Mutations in a minibinder against DnaJ homolog subfamily B member 9

The starting design was a 63-residue minibinder that laid its first two helices against a mostly helical surface of DnaJ homolog subfamily B member 9 from Rhabditida. All structures and binding effects described here were predicted by computation, and none was measured.

Target sequence: MFFSSMGGGSRGGGPVDTTLYDALGVKPDASDDEIKKAYRKLAKEYHPDKNPNHGDKFKEISAAYEVLSDANKREMYDNHGLEGMNGERRIQRRC

Starting binder: SNLNLSKEDEEIFRAFVSFFKFEMKKAKSPKSREAIIRFMKWNILNVLGPKALKKFEEFLKKQ

Structure prediction before any mutation:
Amino acid sequence: MFFSSMGGGSRGGGPVDTTLYDALGVKPDASDDEIKKAYRKLAKEYHPDKNPNHGDKFKEISAAYEVLSDANKREMYDNHGLEGMNGERRIQRRC
Amino acid sequence: SNLNLSKEDEEIFRAFVSFFKFEMKKAKSPKSREAIIRFMKWNILNVLGPKALKKFEEFLKKQ
Repeated sequence: MFFSSMGGGSRGGGPVDTTLYDALGVKPDASDDEIKKAYRKLAKEYHPDKNPNHGDKFKEISAAYEVLSDANKREMYDNHGLEGMNGERRIQRRC
Repeated sequence: SNLNLSKEDEEIFRAFVSFFKFEMKKAKSPKSREAIIRFMKWNILNVLGPKALKKFEEFLKKQ
């Protein structure tokens, strides 16, 4: 768990976690335009009307886009990954 | 008013409406339903622009 300097957030090279980038099929250095284009392509492919089994996949890609399309959320994700958000979830969790 | 979208944008709009309906069927509370609506409005505006948002808002009125 301890990989960077003491007391702070992550400062390593590249993103701590690539899960959201992988969900959209883009590289971590993707531009905002590339992220939007990837999302548009996946939305056409995975919407539930085309295949009801794709609903959970569509939810996954839309959640990734919500984070990666917002500069502040993307920065938080790049620096802390999903582990940072999960690591602070103990008792007070959203259900 | 003219709410026609390009062919590609119309396809994506239909995808968003499909996903909206999928999530609404699973929503457990009024709070969850409001969150889904808010998220979809943001998503449609961000990806497709204000014309598509207006089209979605008119869809919601017919619910």

On binder helix 1, E8 and D9 paired with a basic patch formed by target R40 and K44. Further along, F16, F19 and F22 covered target Y39, F58, P48 and G55, while E23 and K26 formed salt bridges with target K59 and D56. Helix 2 set F39, W42, N43, N46 and V47 against the surface around target Y39, Y65 and E66. Each mutant was made from the best design so far, called the template.

The first mutant carried K55R, at a helix 3 lysine with no lasting target contact. Judged against the template, it conferred essentially no change in predicted binding. The arginine did not engage the target either, which probably explained the result, and K55 was kept.

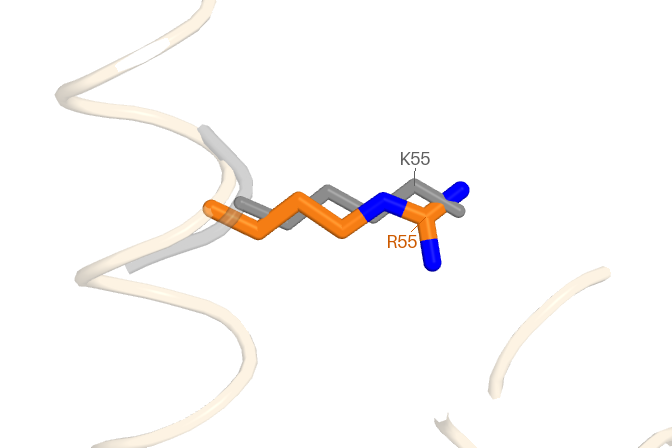
K55R, with the old side chain gray and the new one orange; target residues, blue in the close-ups, were too distant to draw here. Each close-up shows one of several predicted models, with close polar atoms joined by dashes; the text goes by what most predictions agree on, which may be fewer bonds.

E8D and F39R were made together. Binder E8 had formed salt bridges with target R40 and K44, and F39 had rested on target S62 and E66. The variant behaved as an improved binder in the prediction and became the template. D8 kept the salt bridges, R39 gained one with target E66, and binder K26 no longer sat close to the like charge of target K59. Arginine plausibly suited an acidic neighbor better than phenylalanine did, although neither mutation was tested alone.

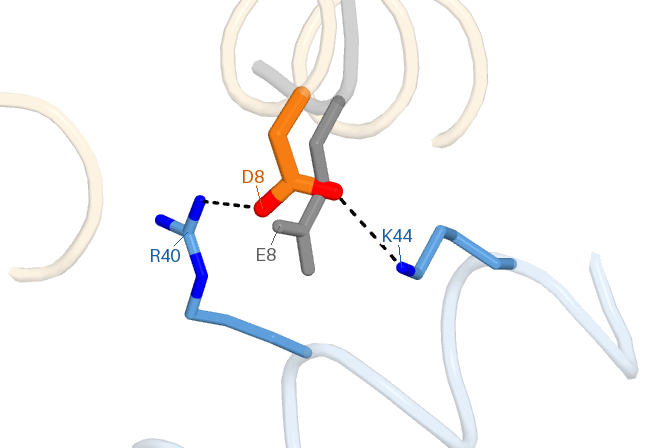
E8D beside target R40 and K44.

S18K and V47R altered both interface helices. Binder S18 had touched target H47 and hydrogen-bonded to D49, while V47 had nestled among target Y39, R40 and Y65. The pair was predicted to weaken binding greatly and was dropped. The mutant could not be placed reliably on the target, so its contacts were unknown. A long cation at position 47 may have crowded the tyrosines and repelled target R40.

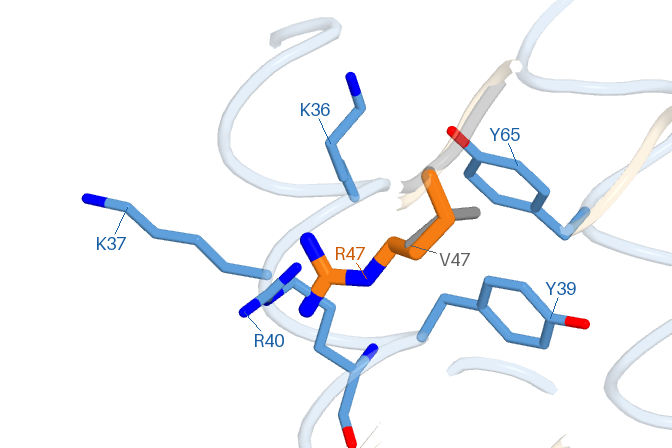
V47R laid onto the template's pose, among target K36, K37, Y39, R40 and Y65.

A15Q and F19M changed the middle of helix 1, where A15 had faced target A43 and H47, and F19 had contacted target P48, F58 and K59. Relative to the template, they conferred greatly diminished predicted binding and were discarded. No dependable bound arrangement emerged. Glutamine may have been too large for the alanine's space, or methionine a poor substitute for a flat ring.

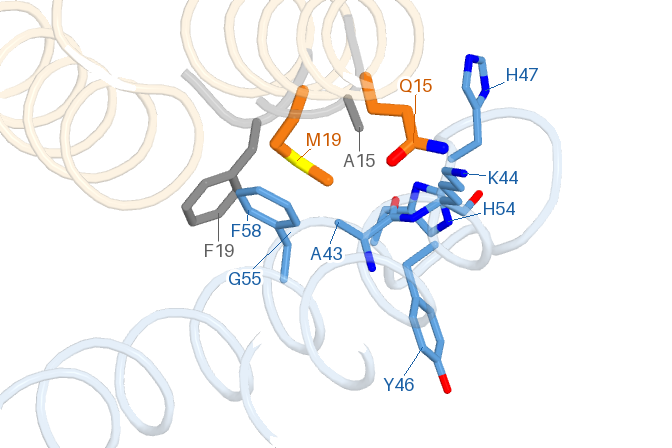
A15Q and F19M near target A43, K44, H47, G55 and F58.

I12V trimmed a helix 1 side chain that lay along target R40 and K44. The variant was modelled as roughly equivalent to the template, which kept I12. Valine reached the same residues, suggesting that the extra methyl group contributed little.

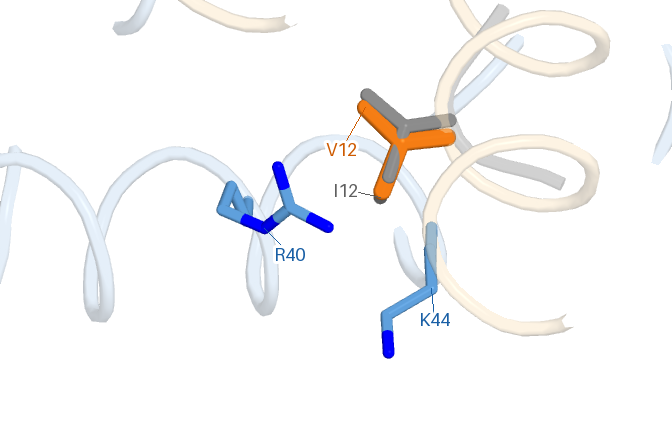
I12V against target R40 and K44.

N43H replaced a helix 2 asparagine that touched and hydrogen-bonded to target Y39. The mutation improved predicted binding and joined E8D and F39R in the template. Histidine preserved the interactions with target Y39, added a hydrogen bond to E66, and fitted against S62 and E66. Its ring, able both to donate and to accept hydrogen bonds, apparently spanned a polar site that asparagine had only partly filled.

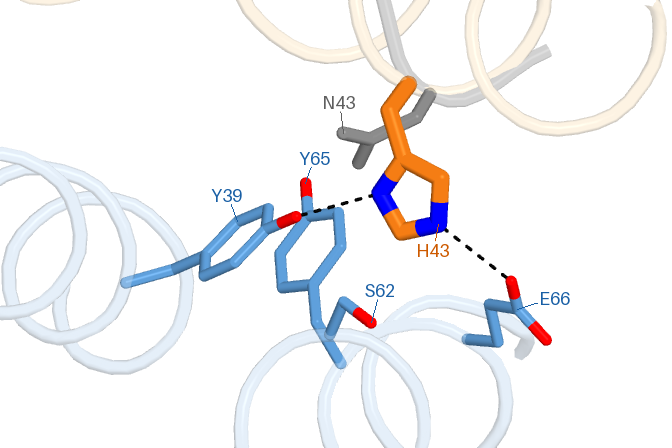
N43H among target Y39, S62, Y65 and E66.

A15L was then paired with F19M, again replacing the alanine next to target A43 and H47 and the ring on target P48, F58 and K59. Compared with the template, the pair conferred much poorer computed binding and was rejected. L15 touched target K44 and H47, while M19 touched G55 and F58 but no longer P48 or K59. Binder S18 also lost its hold on target D49. Added bulk at position 15 may have displaced the helix, but both mutants at that position included F19M, so the effects could not be separated.

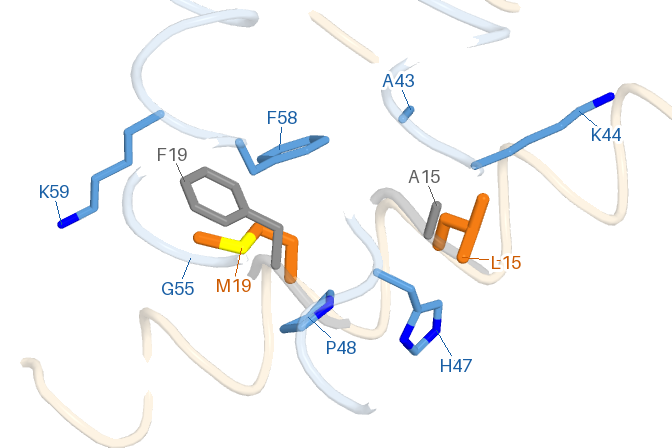
A15L and F19M with target A43, K44, H47, P48, G55, F58 and K59.

S18A removed the binder hydroxyl beside target H47 and D49, where serine had hydrogen-bonded to the aspartate's side chain and backbone. In the prediction, the variant behaved much like the template, and S18 stayed. Alanine touched both residues without the hydrogen bonds. Those bonds probably offered little net gain over bonds to water.

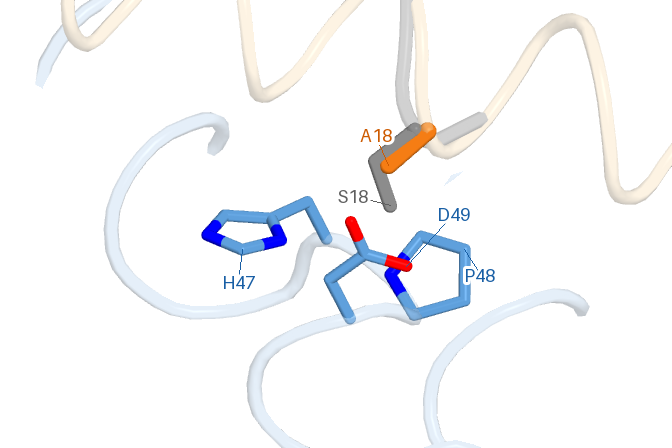
S18A next to target H47, P48 and D49.

S18P and F19S replaced that same serine and the neighboring phenylalanine, which had covered target P48, F58 and K59. Together they sharply weakened modelled binding and were not kept. P18 only grazed target P48, and S19 reached only F58. Contacts shifted elsewhere too: binder E11 gained a salt bridge with target K50, while binder H43 lost its hydrogen bond to target Y39. Proline could have distorted the helix, and serine would have left much of the nonpolar patch uncovered.

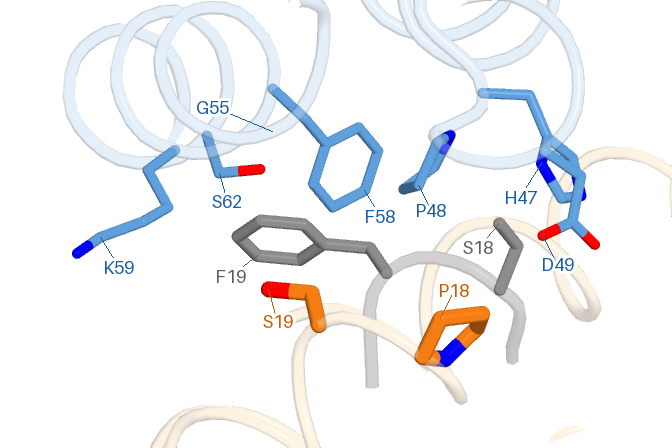
S18P and F19S near target H47, P48, D49, F58 and K59.

E11D shortened a helix 1 glutamate that leaned on target K44. Judged against the template, it made no appreciable difference to predicted binding, and E11 remained. Aspartate still met the lysine, so the extra length seemed unnecessary.

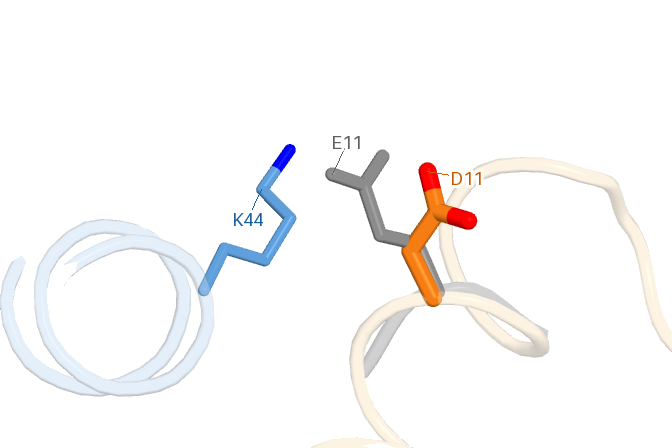
E11D beside target K44.

S18A was next combined with F22L. The serine had bonded to target D49, and F22 had lain over target P48 and G55. The variant was computed to bind about as well as the template and was not adopted. A18 now touched target P48, while L22 made only glancing contact with P48 and G55. The ring at position 22 therefore appeared to be a minor contributor.

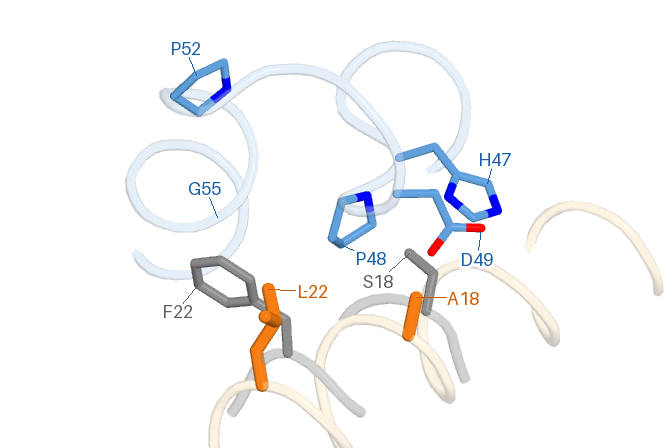
S18A and F22L with target H47, P48, D49, P52 and G55.

H43E replaced the binder histidine that linked target Y39 and E66 and rested on S62. It was predicted to weaken binding severely, and H43 was retained. Glutamate hydrogen-bonded to target Y39 and S62 but lost contact with E66, although binder R39 made additional contacts with S62 and E66. The likely cost was a negative charge close to target E66, which would also explain why neutral asparagine had been workable here.

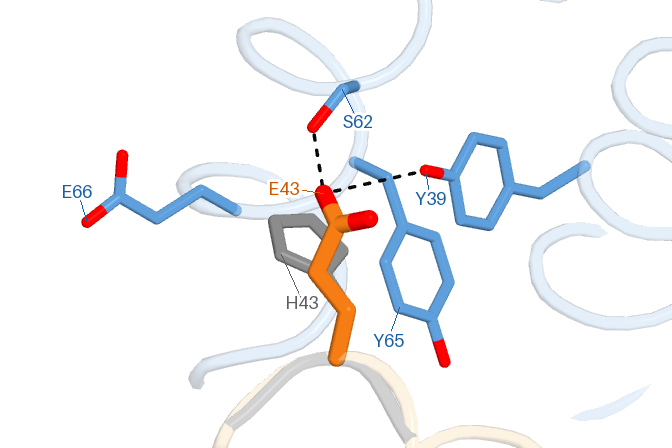
H43E among target Y39, S62, Y65 and E66.

F16Y added a hydroxyl to the helix 1 ring seated on target Y39 and F58. Against the template, it conferred greatly diminished predicted binding and was discarded. Tyrosine kept both neighbors and even hydrogen-bonded to target Y39, but binder A15 lost target A43 and binder S18 lost part of its contact with target D49. The hydroxyl may have been costly to bury, or may have nudged the helix out of a close fit.

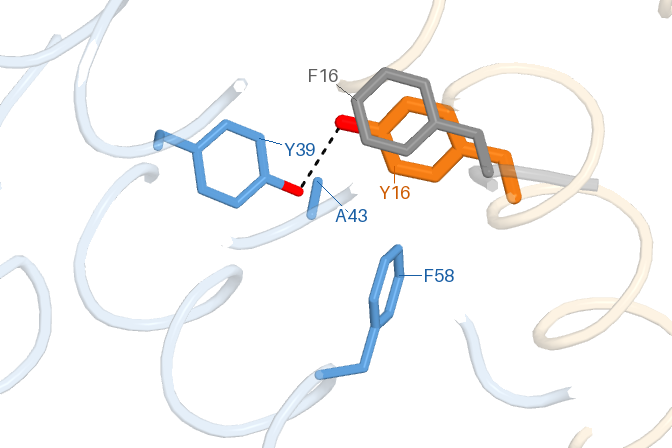
F16Y with target Y39, A43 and F58.

D8K reversed the charge of the binder aspartate paired with target R40 and K44. The variant behaved about like the template in the model, and D8 was kept. Lysine lost the salt bridges and merely brushed target R40. These ion pairs were probably exposed and worth little, and a flexible lysine could have turned away from the like charges.

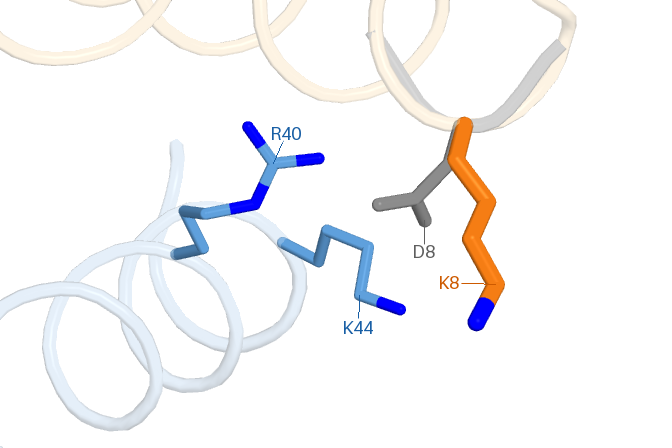
D8K near target R40 and K44.

D8N instead neutralized that partner of target R40 and K44. It had little effect on computed binding and was not carried forward. Asparagine hydrogen-bonded to target K44 in place of the salt bridges, again suggesting that position 8 did not need a negative charge.

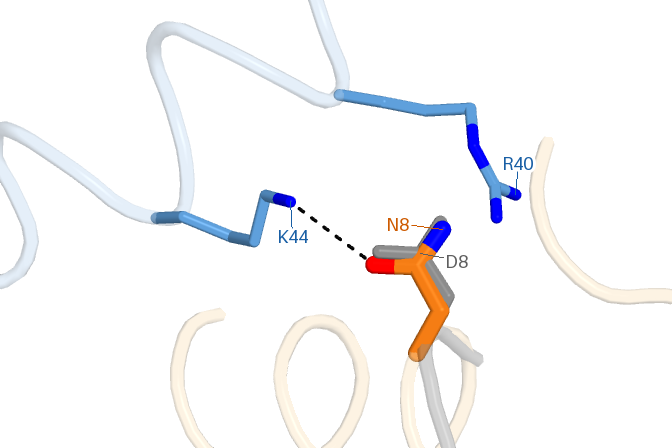
D8N near target R40 and K44.

E11R and F16I changed the binder glutamate alongside target K44 and the ring on target Y39 and F58. Judged against the template, they conferred far weaker predicted binding and were dropped. R11 gained hydrogen bonds to target H47 and the K44 backbone, but I16 scarcely reached Y39 or F58, and binder A15 lost target H47. Loss of aromatic packing was a plausible cause, given the sensitivity seen with F16Y, though E11R could also have contributed.

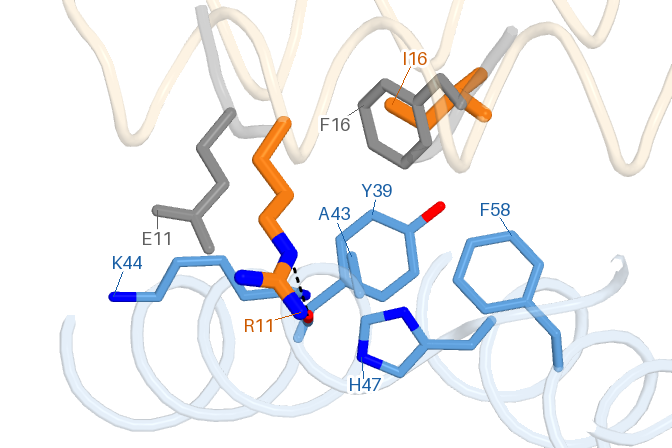
E11R and F16I with target Y39, A43, K44, H47 and F58.

W42N replaced the helix 2 tryptophan lying across target Y65 and E66. The variant was modelled as a compromised binder, though less severely than the position 16 mutants, and W42 stayed. Asparagine made no persistent target contact, presumably because it was too short and polar to replace the broad indole surface.

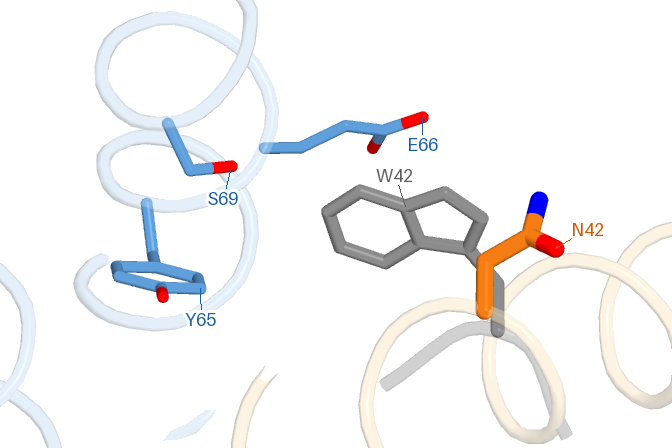
W42N beside target Y65, E66 and S69.

F19Y added a hydroxyl to the binder ring on target P48, F58 and K59. It left predicted binding about the same, and the template kept F19. Tyrosine maintained the same contacts, suggesting that this site, unlike position 16, had room for the hydroxyl.

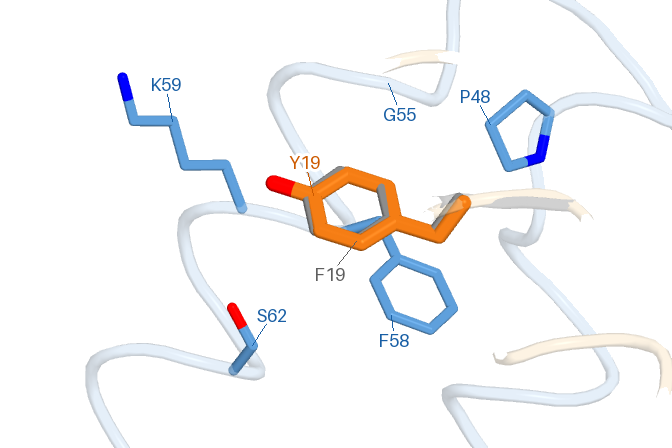
F19Y among target P48, G55, F58, K59 and S62.

The best design overall carried E8D, F39R and N43H. It was predicted to bind far better than the starting design, with a confidently modelled interface.

Final binder: SNLNLSKDDEEIFRAFVSFFKFEMKKAKSPKSREAIIRRMKWHILNVLGPKALKKFEEFLKKQ

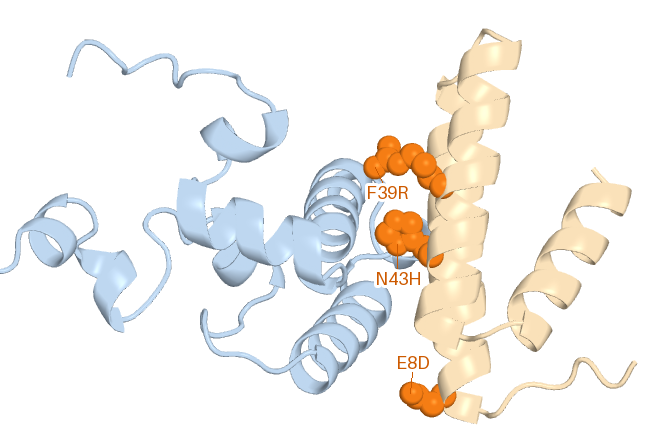
The final complex, with the target pale blue, the binder pale orange and the side chains from E8D, F39R and N43H as orange spheres.

Overall, the predictions favored a binder with aromatic packing on helix 1 and polar partners for target E66 on helix 2. Helix 1 did best with phenylalanine at position 16, against target Y39 and F58, and phenylalanine or tyrosine at 19, against target P48, F58 and K59. Helix 2 did best with tryptophan at 42, over target Y65 and E66, and histidine at 43, bridging target Y39 and E66. Arginine at binder position 39, a small residue at 15 and a compact hydrophobic one at 47 also appeared favorable, but that evidence came only from double mutants. Binder positions 8, 11, 12, 18 and 22 accepted modest changes, and position 8 even a charge reversal. The predictions argued against an acid at 43, a hydroxyl on the ring at 16 and a small polar residue at 42, and, less certainly, against proline at 18 or removal of the rings at 16 and 19.